Substitutions in a nanobody designed against an Actinomadura anti-anti-sigma factor

The target is an anti-anti-sigma factor from Actinomadura, or possibly one domain of it, with this sequence: MTAFVPDTPLRVVATLSGTRALRIEIEGDLDFSTADGLVATVRTQMEDNPDVRDLELACGGMGVCDSAGLAALLMVRRRTSAAGVHLSLTGRSAQLDRLLDITGTLHHLTGASAETAKDQQREQDQEHELPRQ

The binder is a nanobody (VHH) that starts as: EVQLVESGGGLVQPGGSLRLSCAASGFTISDYWMSWVRQAPGKGLEWIGRINTEGDLAYNPSLESLVTISRDNSKNTLYLQMNSLRAEDTATYYCARLNLYDKGEIIIRFYWGQGTTVTVSS

In silico complex, binder last:
């Protein structure tokens, strides 16, 4: 173990309810050293459970989420959307909500509804504009 | 048992190119997601990119035009090709294996190599 790397792993618990609902509980930091592991875990869980239609990421135990962590959440969103699986992020901290809000990704990550899908157009414009006030 | 040994570092002139190697032993490299990470003197860690078990690549957007990751499964070796090197590319370069193991919960962490140092100086 090198001195520059935190030695705190990410812990993930996957729980299947019936065949359609998958809950993935997250504890620890979501950073460059753990982010790909979350993506790989979601991929494996979805491949092993092809009847899943709802995937919940339970974020109550999540610590730091840096830019690599955000990228991982977006990749999970892309994979679930491509598979027709509804993604929800539950138990989000105030810090995580602030990150998602500042980066304009909160609507993309909080679930896919008809109203949510319509709002995605506005988020594309916010990457190029200053926020109000 | 499990080892990651980076090599190919050294002194290189600005504008030059360099290929780093990460020789893996004790496991089959194609069974794991593999990453490159660097650390410039006095700076934090910077993720460069990774190759997954299916060969899919992802890169740090700020470095994507400058680097290429590849894998040679017959040699059990990961590579990092770097081009158009500049002084800010001076760093220690590490390869890392993504560990996932199940002990009732899934534990995610990197296994790190020893690093190889690249110095870009005229």

The site comprises the target's N-terminal loop, the strand from L10 to V13, the loop from F32 to T34, and the adjoining helix bearing D36, G37 and T41. The binder's CDR3 pairs with the strand through backbone hydrogen bonds and reaches the helix, while framework residues gather around target F32. Numbering is sequential along each chain and follows no antibody scheme. All structures and binding effects described here are computed, not measured. Each candidate is made from, and compared with, the best design so far, called the template.

The first candidate carries L100->I in CDR3, where the leucine rests against target G37. It is a far better predicted binder and becomes the template. The isoleucine still meets G37, but the pose shifts: binder I106 gains target T41, and binder W33 leaves target A40. Branching nearer the backbone may fit better against the helix surface that glycine leaves exposed.

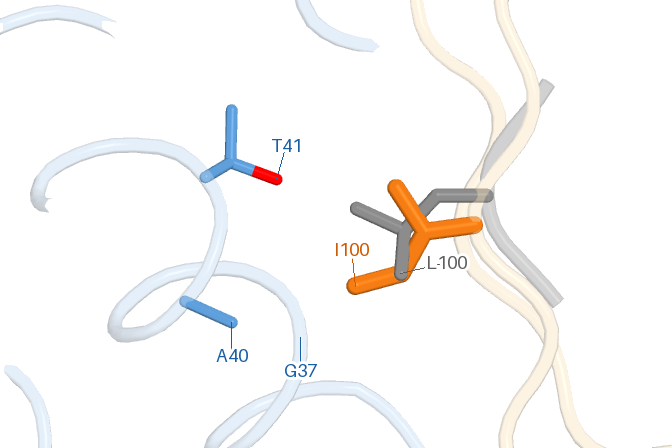
L100->I beside target G37, A40 and T41, with the old side chain gray, the new one orange and target residues blue. Each close-up shows one of several predicted models, with close polar atoms joined by dashes; the text counts only contacts that most of the models share.

L98->V shortens a CDR3 leucine that lies against target D36 and G37. This candidate comes out far behind in the prediction and is dropped. No reliable pose emerges, perhaps because valine cannot reach the helix as leucine does.

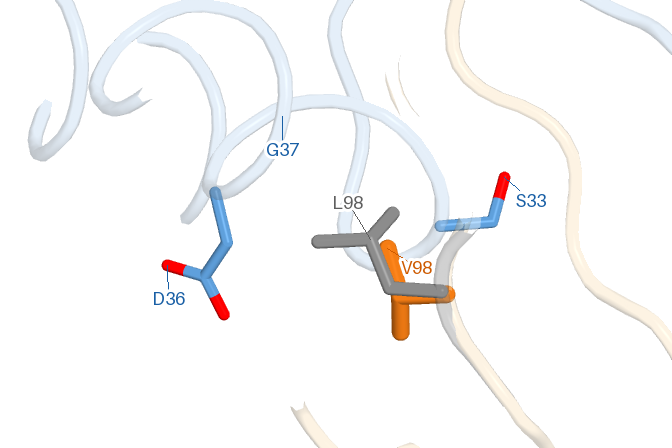
L98->V laid onto the earlier design's pose, with target S33, D36 and G37.

L98->R replaces the same leucine, over target D36 and G37, with a long, positive side chain. By the model, it is much less likely to bind, so L98 stays. The complex cannot be placed with confidence despite the nearby acid. Together with the valine result, this suggests a need for a nonpolar group of about leucine's size.

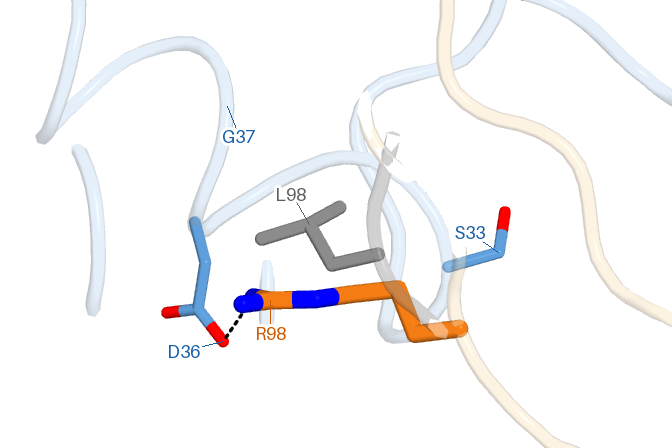
L98->R with target S33, D36 and G37.

Two CDR3 substitutions come together in Y101->E and E105->D. Y101 has no consistent target contact, whereas E105 lies against target R11 and forms a salt bridge with it. The pair is predicted to boost binding, and both enter the template. D105 keeps the same interactions with R11, and E101 finds no steady partner. The contacts do not explain the gain, and neither substitution can be credited alone.

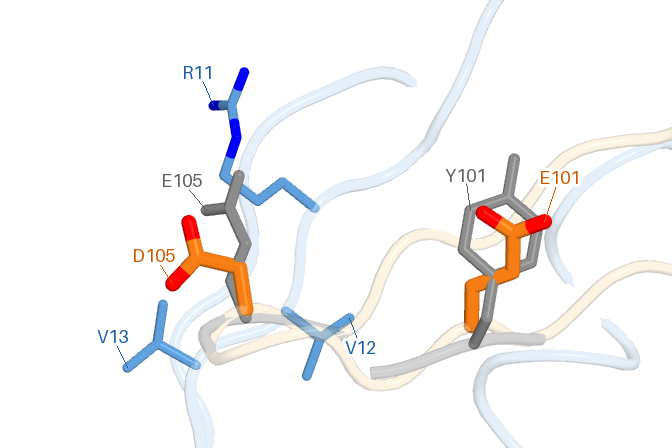
E105->D and Y101->E with target R11, V12 and V13.

R50->N alters a CDR2 arginine that only grazes target D36 in the template, although the two form a salt bridge in the starting design. The result is a much poorer predicted binder, and R50 is retained. The model settles on no dependable pose. The arginine's reach and positive charge may matter more than its light contact suggests.

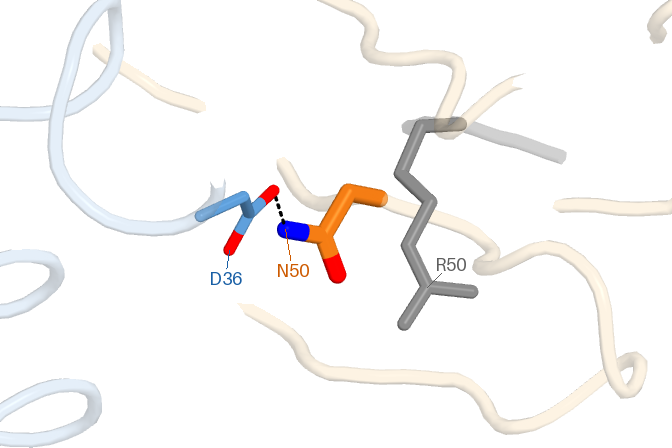
R50->N with target D36.

In CDR3, I107->R replaces an isoleucine that leans on target R11. The candidate comes out behind in the prediction and is set aside. Binder L45 gains a contact with target V5, but the new arginine sits close to R11, and repulsion between the two positive charges is the likely cost.

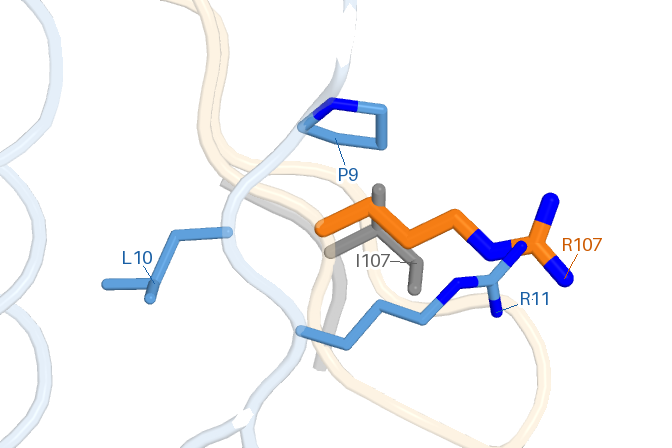
I107->R with target P9, L10 and R11.

W33->K exchanges the CDR1 tryptophan that touches target D36 for a lysine. Predicted binding is essentially unchanged, and the template keeps W33. The lysine also lies against D36, without a salt bridge, so its long aliphatic stem may simply stand in for the ring.

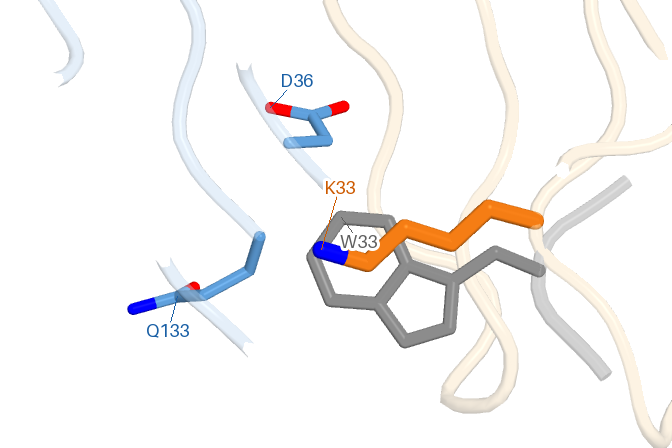
W33->K with target D36 and Q133.

I108->T affects a CDR3 residue that shares a backbone hydrogen bond with target L10 and nestles among L10, T34 and G37. It is predicted to diminish binding sharply and is not kept. There is no trustworthy pose to inspect, but the smaller, polar threonine probably fills this recess poorly.

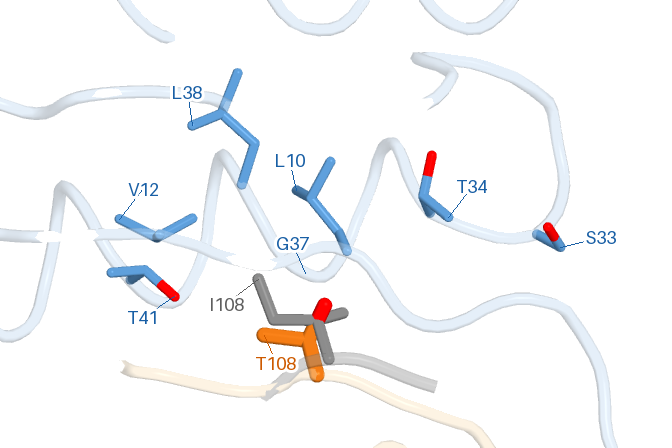
I108->T with target L10, V12, S33, T34, G37, L38 and T41.

I100->Q puts an amide in place of the CDR3 isoleucine covering target G37. This candidate is far less likely to bind, by the model, and I100 remains. The glutamine forms hydrogen bonds to the G37 backbone and to target T41. The pose shifts, with binder I107 gaining target P9 and binder W112 losing target F32. The new bonds apparently do not repay the loss of compact nonpolar packing.

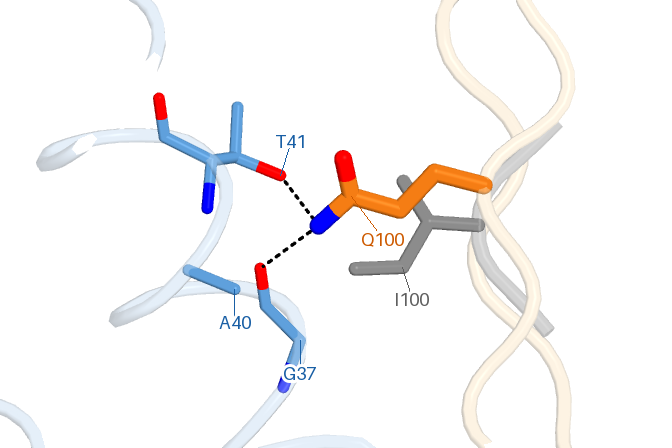
I100->Q with target G37, A40 and T41.

I108->L moves a methyl branch in the side chain lodged among target L10, T34 and G37. The prediction puts it far behind the template, which keeps I108. The bound arrangement is left uncertain. Since leucine preserves size and hydrophobicity, and threonine preserves branching near the backbone, the position seems to need these features together.

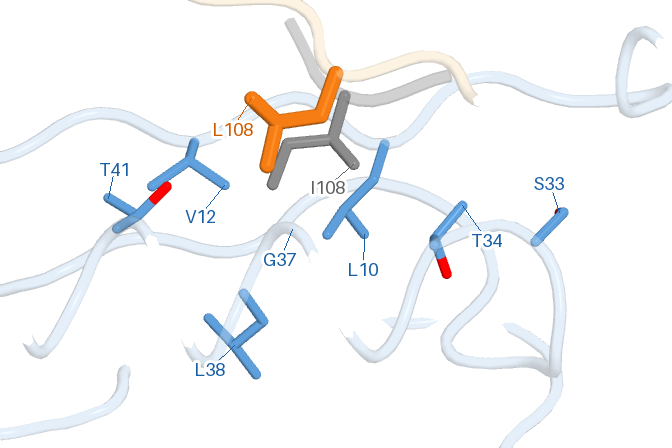
I108->L with target L10, V12, S33, T34, G37, L38 and T41.

R109->G removes a CDR3 side chain that forms a salt bridge with target D7 and rests on P9. It gives a far poorer predicted binder and is discarded. No convincing complex is obtained. Losing both interactions could release the target's N-terminal loop, and glycine may also make CDR3 too flexible.

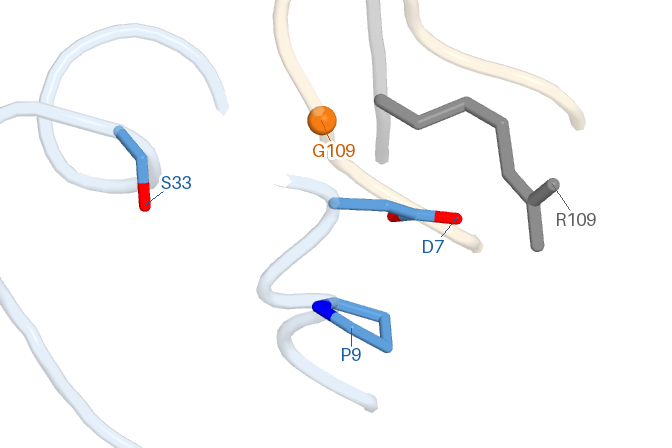
R109->G with target D7, P9 and S33.

D105->K reverses the charge of the CDR3 aspartate paired with target R11. Binding is predicted to diminish, so D105 stays. The lysine touches target V13 and no longer meets R11, consistent with an acid being better suited to the neighborhood of that arginine.

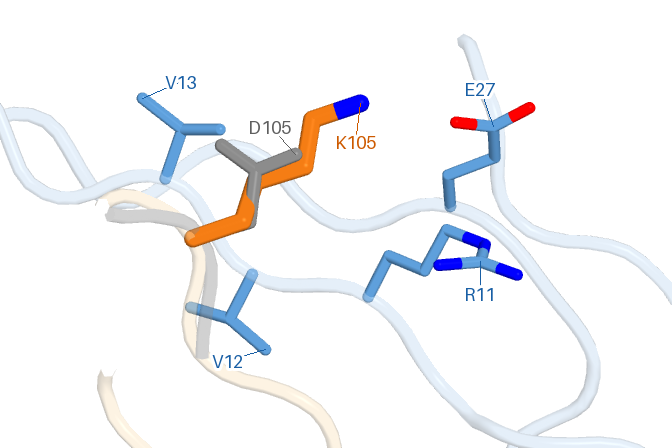
D105->K with target R11, V12, V13 and E27.

F110->M replaces a CDR3 ring that sits against target F32 and S33. By the model this candidate is less likely to bind, and F110 is kept. Methionine holds S33 but loses F32, while binder I107 picks up target P9. The flexible chain probably cannot reproduce the packing between two aromatic rings.

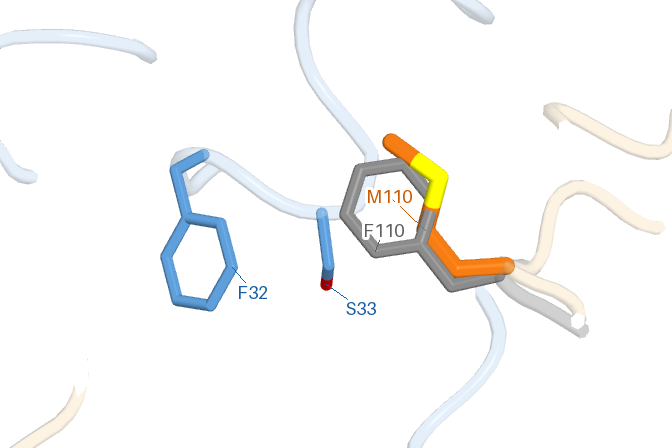
F110->M with target F32 and S33.

W33->F reduces the size of the CDR1 ring lying against target D36. It comes out ahead in the prediction and joins the template. Phenylalanine maintains the D36 contact, and binder L45 gains target V5. The smaller ring may let the nanobody settle more comfortably, although the local contacts show no clear cause.

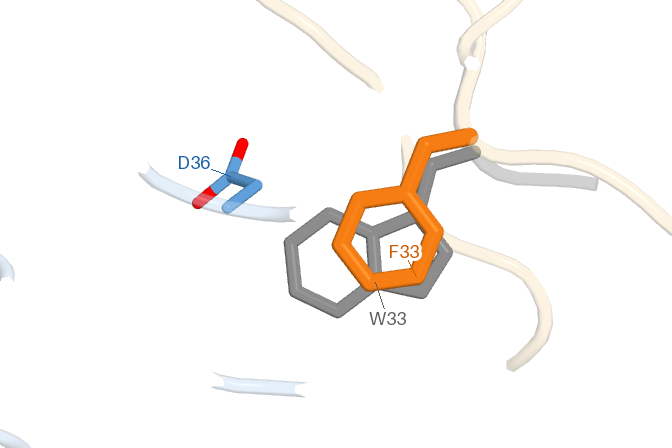
W33->F with target D36.

D102->N neutralizes a CDR3 aspartate that has no lasting contact with the target. The candidate is a better predicted binder and is carried forward. The asparagine has no regular partner either, so contacts do not account for the result. An effect on loop conformation or overall charge is possible.

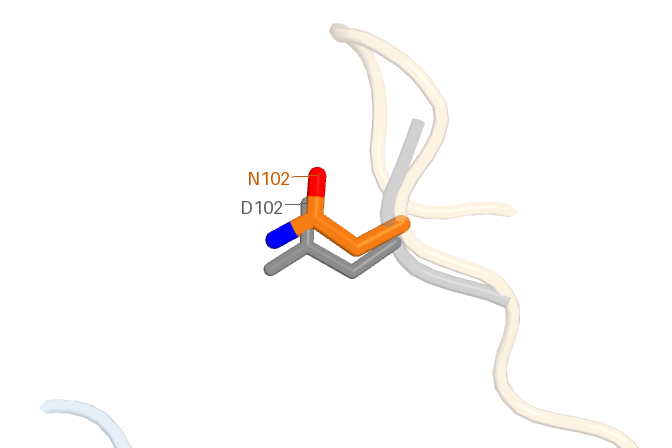
D102->N, with no target residue close enough to be drawn.

F33->S trades the CDR1 ring beside target D36 for a small hydroxyl side chain. This one falls behind in the prediction, leaving F33 in place. Serine forms a hydrogen bond to D36, but binder L45 and W112 both lose target F32. Phenylalanine, tryptophan and lysine all offer more packing surface, which may help keep the framework seated.

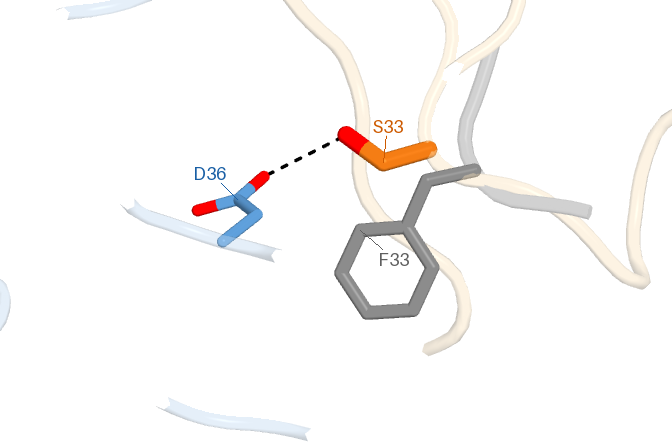
F33->S with target D36.

The best design overall combines W33->F, L100->I, Y101->E, D102->N and E105->D. It is a far better predicted binder than the starting design, and its interface is modelled with confidence.

Its sequence is: EVQLVESGGGLVQPGGSLRLSCAASGFTISDYFMSWVRQAPGKGLEWIGRINTEGDLAYNPSLESLVTISRDNSKNTLYLQMNSLRAEDTATYYCARLNIENKGDIIIRFYWGQGTTVTVSS

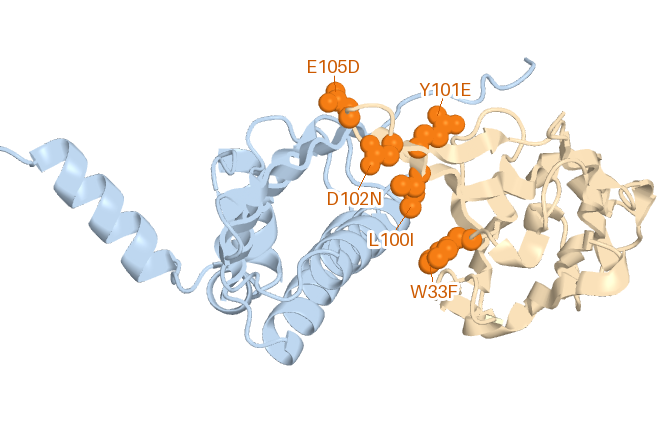
The whole final complex, with the target pale blue, the binder pale orange and the side chains that differ from the start as orange spheres.

Against this target, the predictions favor a CDR3 that pairs its backbone with the strand, through binder I106 and I108, and presents closely fitting nonpolar side chains around target G37: leucine at 98 and isoleucine at 100 and 108. They also favor an aromatic ring at binder 110 against target F32, which the framework residues V37, L45, W47 and W112 surround, although those four are not varied here. At binder 33, phenylalanine is the best of the residues tried.

Around this core, the predictions favor complementary charges, with binder R50 facing target D36 and binder R109 facing target D7. Aspartate is preferred to lysine at binder 105, though in the final model it touches target V13 and lacks the earlier salt bridge to R11. Asparagine is preferred to aspartate at binder 102 without any steady contact. The changes to avoid, by the model, are positive charges near target R11, removal of either interface arginine, serine at binder 33, and polar or differently shaped side chains at binder 98, 100 and 108, even when they add hydrogen bonds or look conservative.